The starting design is a nanobody with no reliably predicted position on its target, an RDD domain-containing protein from Planococcaceae. All structures and binding effects here are computed, not measured.

Target: MYELTKKRAKALLIDSAIATTVSFALEPLLKKKIKSPFFHAMVSPHLVFWGLEYAQLRMNGQTAGQKMMGIALKDEAGGELSSEQILKHIVYRDTIGPLMYAKDRSRYDKYKGEKYPNDLYAHTVVEKVD

Starting nanobody: EVQLVESGGRLVRTGGSLRLSCAASGYTGGIFFMGWFRQAPGKEREVVAAISSFGGYTWYADSVKGRFTISRDNAKNTVYLQMNSLKPEDTAVYYCARSGIFRVNPDVEKLFPYWGQGTQVTVSS

Here is the predicted structure of the unmutated complex.
């Protein structure tokens, strides 16, 4: 597994842990309106994760996990990272991306972990920054 | 258009096992969850198990924990429900469902705009 691929995976794990903690801390407030155990176990952590990820990428091009791993999300042409690119990157990763990767894994080897299906779709790249 | 086709439902004895499959076709974008619901005669439809594409999250109703396992094969765009140690109270029509990209609602059923036709599971004494 490429070094950059390991860093991307570790960053997502760190961000997931942060989102789970935040979702747990928010649960007492949300229970006033939302009683479903399914919602608090499945829906809330995903919403927190995606909300935090979007905001962090929008502000700095890095999530907390990415900053810890010394990587950042960038526009592939070196320009400014747009809101649309960030949304495409996130949504594709968590929907179609795993399917496209599983169908033709070797297609992505030339990128050495810098681009996966979501990056190709969003015209983004993940690079080391330290 | 998303279409979901369940298969594998049949008659099985108490203590038996059964695996349900749900094949998805058409547009595949915009889902956070695939789930199995069931509806027994005279009862409201309930969520049995769910699996997300993110973080490996799975969820099970208390009534099926330890007996049912949900899994996913992304290459085949298929979700499975392995049902072990079946009981007569597991008798129901089982539905596969798929969540929408931008649906957020406290009511679990409303998170799922796409539904299969259902497959009958009957557990005899």
């Amino acid at each position: 597994m490429y070094e950059l691929t390991k860093k991307r995976a570790k960053a997502l794990l760190i961000d997931s842990a942060i989102a789970t903690t935040v979702s747990f801390a928010l649960e007492p407030l949300l229970k006033k309106k939302i009683k479903s155990p399914f919602f608090h176990a499945m829906v809330s952590p995903h919403l927190v994760f995606w909300g935090l990820e979007y905001a962090q990428l929008r502000m700095n091009g890095q999530t907390a996990g990415q900053k810890m791993m010394g990587i950042a999300l960038k526009d592939e042409a070196g320009g400014e990272l747009s809101s649309e690119q960030i949304l495409k990157h996130i949504v594709y990763r968590d929907t179609i991306g795993p399917l496209m990767y599983a169908k033709d894994r070797s297609r992505y080897d030339k990128y050495k972990g810098e681009k996966y299906p979501n990056d190709l779709y969003a015209h983004t790249v993940v690079e080391k920054v330290d | 258009e998303v279409q979901l086709v369940e298969s594998g439902g049949r008659l099985v004895r108490t203590g038996g096992s059964l695996r349900l499959s749900c094949a998805a076709s058409g547009y595949t974008g915009g889902i956070f969850f695939m789930g199995w619901f069931r509806q027994a005669p005279g009862k409201e439809r309930e969520v049995v198990a769910a699996i997300s594409s993110f973080g490996g999250y799975t969820w099970y109703a208390d009534s099926v924990k330890g007996r049912f396992t949900i899994s996913r094969d992304n290459a085949k765009n298929t979700v499975y429900l392995q049902m072990n140690s079946l009981k007569p109270e597991d008798t129901a029509v089982y539905y596969c469902a798929r969540s929408g990209i931008f649906r957020v609602n406290p009511d679990v059923e409303k998170l799922f705009p796409y539904w299969g036709q259902g497959t009958q599971v009957t557990v005899s004494s």

Residues are numbered sequentially along each chain, not by an antibody scheme. Each variant is made from, and compared with, the baseline, meaning the best design so far.

The first variant swaps Gly30 to Phe in CDR1, with no settled contacts beforehand. Computed binding goes up, and this becomes the baseline. Phe30 lies against target Val91, Tyr92, Thr95 and Ile96, a largely nonpolar patch that probably gives the ring a foothold.

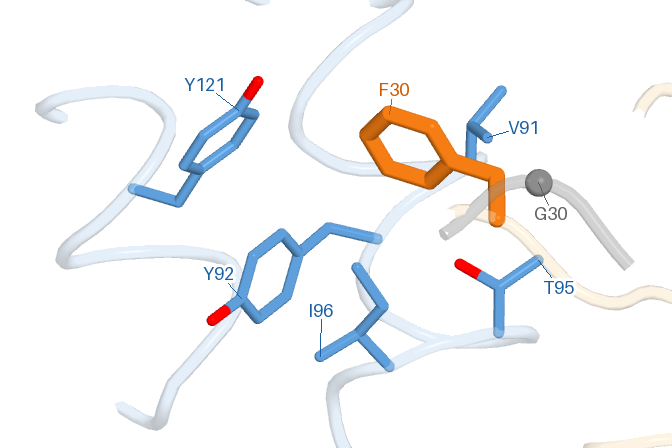
Gly30 to Phe beside target Val91, Tyr92, Thr95 and Ile96, with the old side chain gray, the new orange and target residues blue. The close-ups each come from a single predicted structure, whose polar contacts are dashed; the text counts only contacts that most of the models share.

In CDR2, Ser52 to Phe is paired with Phe54 to Leu. Ser52 grazes target Met42 and His46, while Phe54 rests on His46 and Asp94. Computed binding goes down sharply, and no dependable pose remains. Crowding at 52 or loss of the ring at 54 could be responsible.

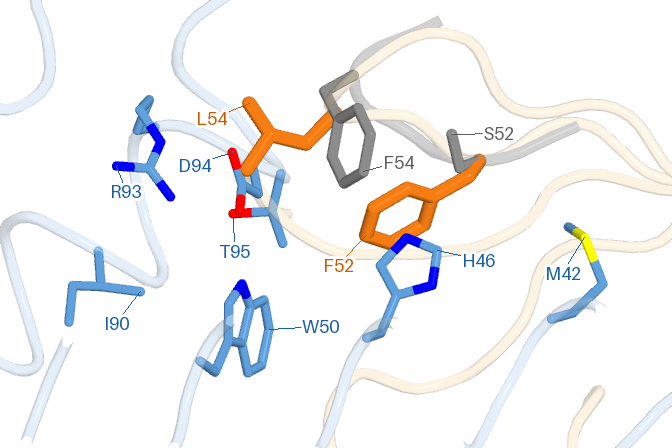
Ser52 to Phe and Phe54 to Leu, laid onto the earlier pose near target Met42, His46 and Asp94.

Val104 to Trp enlarges a CDR3 residue that brushes target Phe39 and Leu47. Computed binding is essentially unchanged, so the baseline stays. The tryptophan reaches target Ile34, Ser36, Phe39 and Val43, but extra packing here apparently adds little.

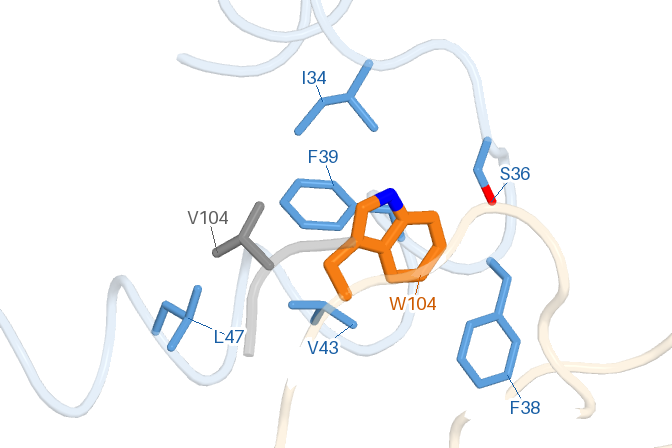
Val104 to Trp among target Ile34, Ser36, Phe39 and Val43.

Phe54 to Lys and Trp59 to Met replace CDR2 aromatics, the former touching target His46 and Asp94, the latter Phe38 and Met42. Together they send computed binding far down. The nanobody has no clear placement, plausibly because flexible chains, one of them charged, substitute poorly for broad rings.

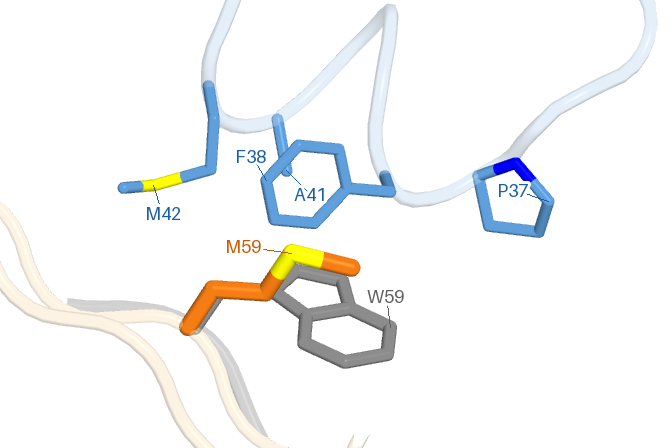
Trp59 to Met, overlaid on the earlier pose near target Pro37, Phe38, Ala41 and Met42.

Phe33 to Ser changes a CDR1 residue seated against target Met42 and Val43. Computed binding goes down steeply, and the pose becomes uncertain. A small polar serine probably cannot cover these hydrophobic helix residues.

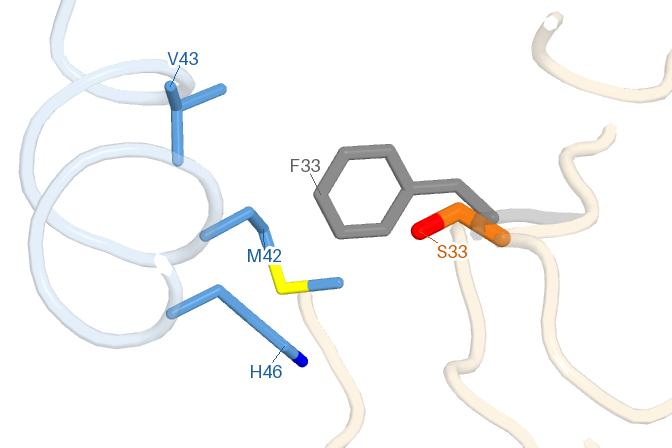
Phe33 to Ser, overlaid on the earlier pose near target Met42, Val43 and His46.

Trp59 to Ile comes with Phe102 to Val in CDR3. Trp59 leans on target Phe38 and Met42, whereas Phe102 has no consistent partner. Computed binding holds about level, and neither swap is kept. The nanobody sits differently, with Ile59 on target Leu99 and Val102 on target Leu13, so this result says little about whether the baseline pose can spare either ring.

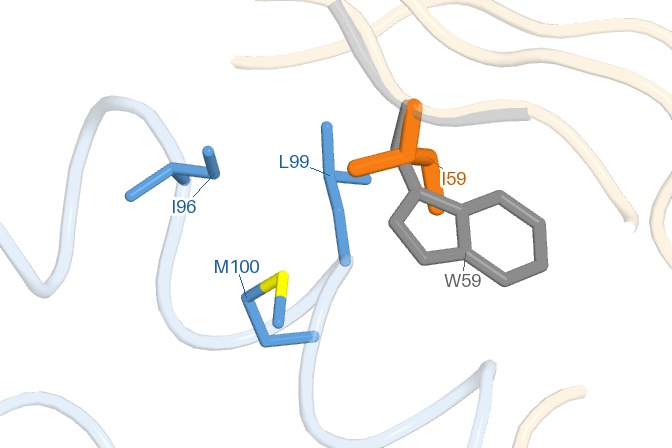
Trp59 to Ile near target Ile96, Leu99 and Met100, with the old binder laid onto the new pose.

Phe30 to Lys puts a charge where the ring meets target Val91, Tyr92, Thr95 and Ile96. Computed binding goes down by a wide margin, leaving no trustworthy pose. Lysine likely suits the nonpolar patch poorly, and nearby target Arg93 may repel it.

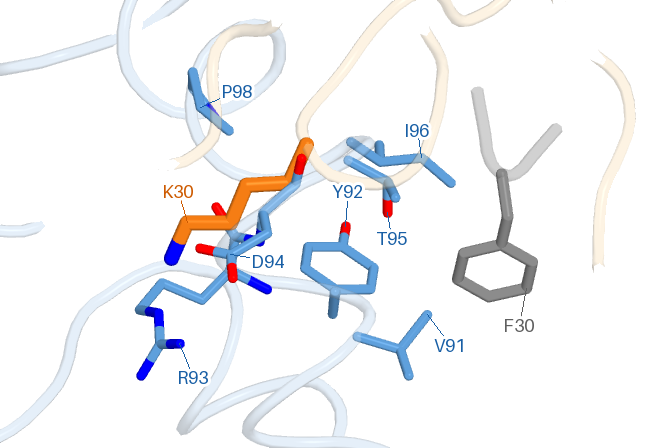
Phe30 to Lys, overlaid on the earlier pose along target Val91 through Ile96.

In CDR3, Phe112 to Ser removes a ring that contacts target Phe38. The swap takes computed binding far down. With the placement now unresolved, the likely inference is that this aromatic pairing helps anchor the nanobody.

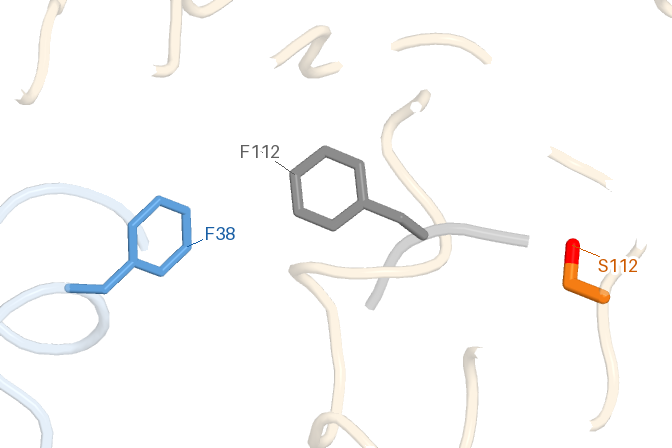
Phe112 to Ser, overlaid on the earlier pose beside target Phe38.

Gly29 to Glu is combined with Phe30 to Gly. Gly29 only skims target Ile96, while Phe30 covers the patch around Tyr92 and Thr95. Computed binding goes up, and both swaps enter the baseline. In a shifted pose, Glu29 lightly touches target Ala9 and Arg93, and Gly30 grazes Arg93 and Asp94. Binder Ile31 gains packing against target Phe49 and Asp94, plus a backbone hydrogen bond to Asp94. Binder Phe32 and Phe54 leave target Trp50 and Asp94, respectively. Only Glu29 now differs from the start, so it accounts for the gain over that design, perhaps through attraction to this positively charged region.

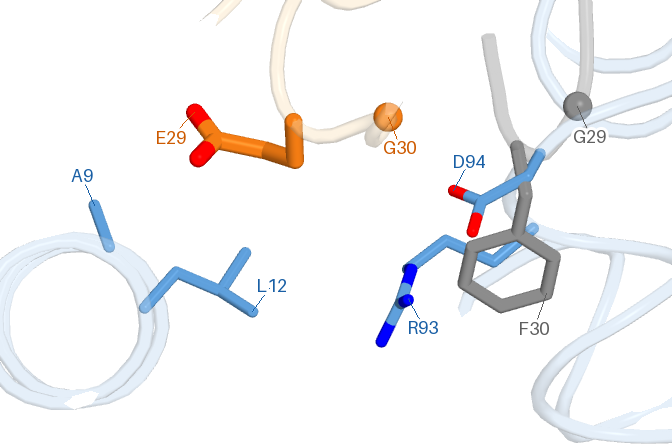
Gly29 to Glu and Phe30 to Gly near target Ala9, Leu12, Arg93 and Asp94, with the old binder laid onto the new pose.

Tyr57 to Met and Trp59 to Ser alter CDR2, where Tyr57 meets target Thr20 and Pro45, and Trp59 covers Phe38, Ala41 and Met42. Computed binding goes down heavily, and no convincing pose emerges. Lost aromatic packing is the likely cause, though the two swaps cannot be separated.

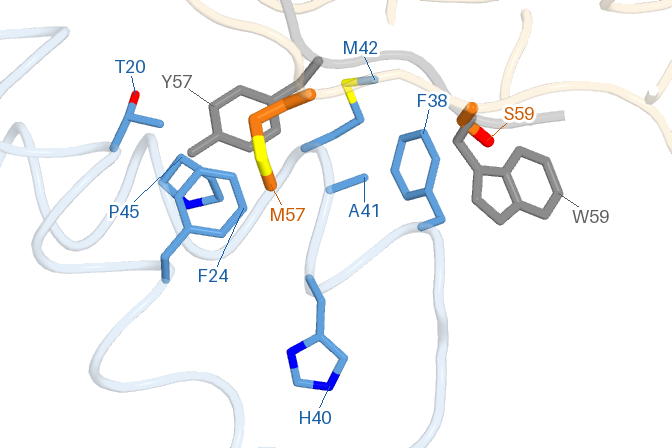
Tyr57 to Met and Trp59 to Ser, with target Thr20, Phe38, Met42 and Pro45.

Pro113 to Ala changes a CDR3 residue with no persistent target contact. Computed binding goes up substantially, making this the baseline. Ala113 has no steady partner either, but binder Glu29 now forms a salt bridge with target Arg8 and lies against Leu12, and binder Val2 reaches target Pro98. Binder Ile31 loses its packing on target Asp94, while target His46 loses a backbone hydrogen bond from binder Phe32 and packing from Phe33. The effect appears indirect: removing proline's backbone constraint may let the loops settle differently.

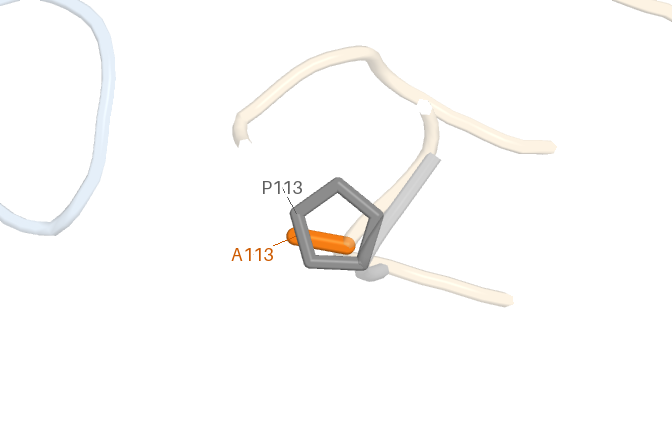
Pro113 to Ala, with the old binder laid onto the new pose and no target residue close enough to draw.

Phe102 to Ile trims a side chain that, in this baseline, nestles against target Val43, His46 and Trp50. Computed binding goes down. Ile102 keeps Val43 and His46 but trades Trp50 for Leu47. Among other rearrangements, binder Arg98 replaces Tyr114 in hydrogen bonding to the target Thr95 backbone, and binder Val2 and Leu111 lose packing. A flat ring probably fits beside target His46 and Trp50 better than a branched chain.

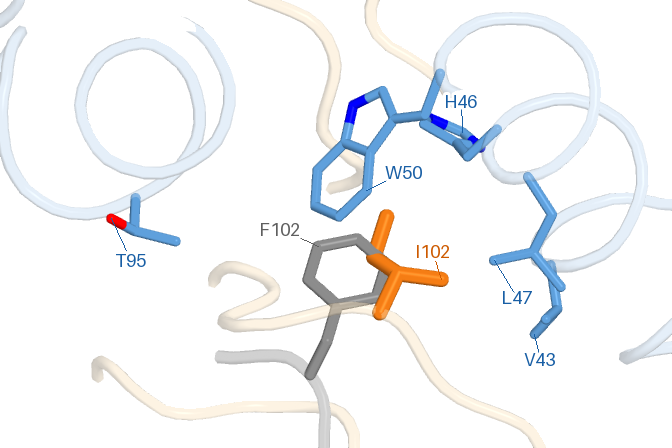
Phe102 to Ile among target Val43, His46, Leu47 and Trp50.

Ser52 to Gly removes a side chain in faint contact with target Met42. With this swap, computed binding goes down. Gly52 still grazes Met42, and binder Phe54 and Tyr57 add contacts with target Phe49 and Ala41, respectively. The contacts do not explain the decline, though glycine may loosen CDR2.

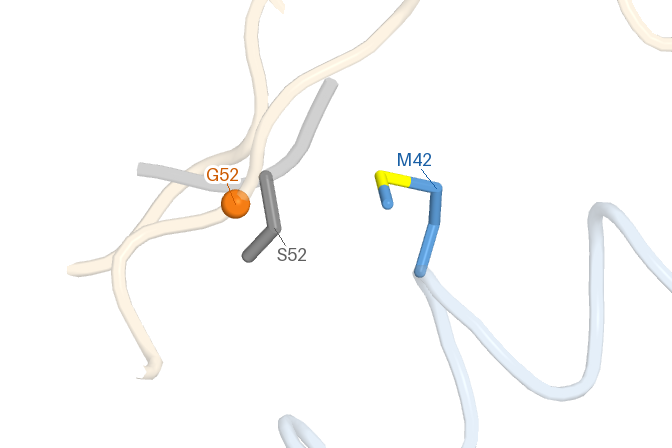
Ser52 to Gly beside target Met42.

Ile31 to Lys alters a CDR1 residue that presses on target His46 and Phe49 while its backbone hydrogen bonds to His46 and Asp94. Computed binding goes down drastically, and the nanobody cannot be placed reliably. Burying a charge at this snug site probably disrupts the backbone bonds along with the packing.

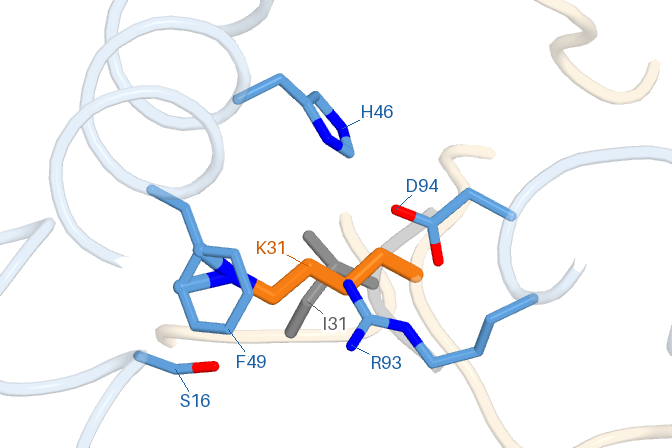
Ile31 to Lys, with target His46, Phe49, Arg93 and Asp94.

Tyr57 to Ser shortens the residue resting on target Thr20 and Pro45. Computed binding goes a long way down. Ser57 just reaches target Met42, and the pose shifts. Binder Ile31 and Phe32 gain contacts, but Val2 leaves target Pro98, and Tyr27 leaves target Tyr101 and Tyr116. The ring at 57 seems to hold an orientation on which distant contacts depend.

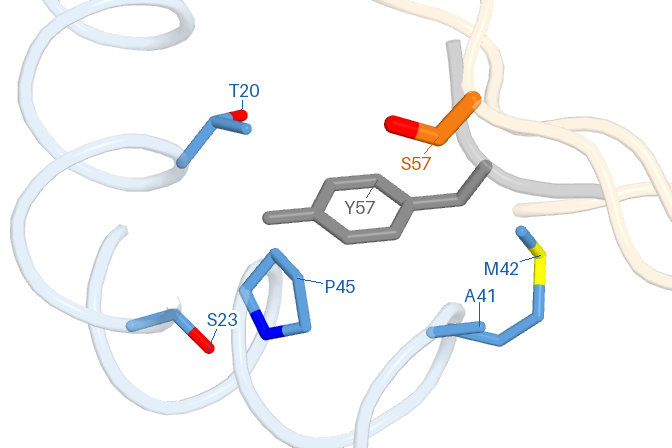
Tyr57 to Ser near target Thr20, Met42 and Pro45.

The best design overall carries Gly29 to Glu and Pro113 to Ala, and its computed binding is far above that of the start.

Its sequence: EVQLVESGGRLVRTGGSLRLSCAASGYTEGIFFMGWFRQAPGKEREVVAAISSFGGYTWYADSVKGRFTISRDNAKNTVYLQMNSLKPEDTAVYYCARSGIFRVNPDVEKLFAYWGQGTQVTVSS

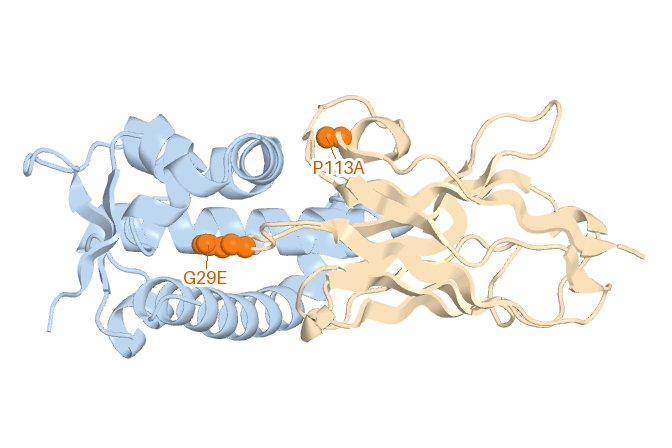
The whole final complex, with the target pale blue, the binder pale orange and side chains that differ from the start as orange spheres.

The predictions favor a binder that covers the target's helical surface from Pro37 to Trp50 with aromatic side chains. Single swaps support binder Phe33 against target Phe38, Met42 and Val43; Tyr57 against Thr20 and Pro45; Phe102 against Val43, His46 and Trp50; and Phe112 against Phe38. Binder Phe54 and Trp59 share this surface, although they are changed only in combinations.

In CDR1, the predictions favor hydrophobic Ile31 against target His46 and Phe49, with its backbone hydrogen bonds intact, and acidic Glu29 facing target Arg8. Binder Val2, Tyr27 and Tyr114 extend the modelled interface around target Pro98 and Leu99, but are not varied. Alanine is preferred to proline at binder position 113, and serine to glycine at 52, while added bulk at 104 brings no clear benefit. The swaps to avoid are lysine at 30 or 31 and small polar residues in place of the interface rings.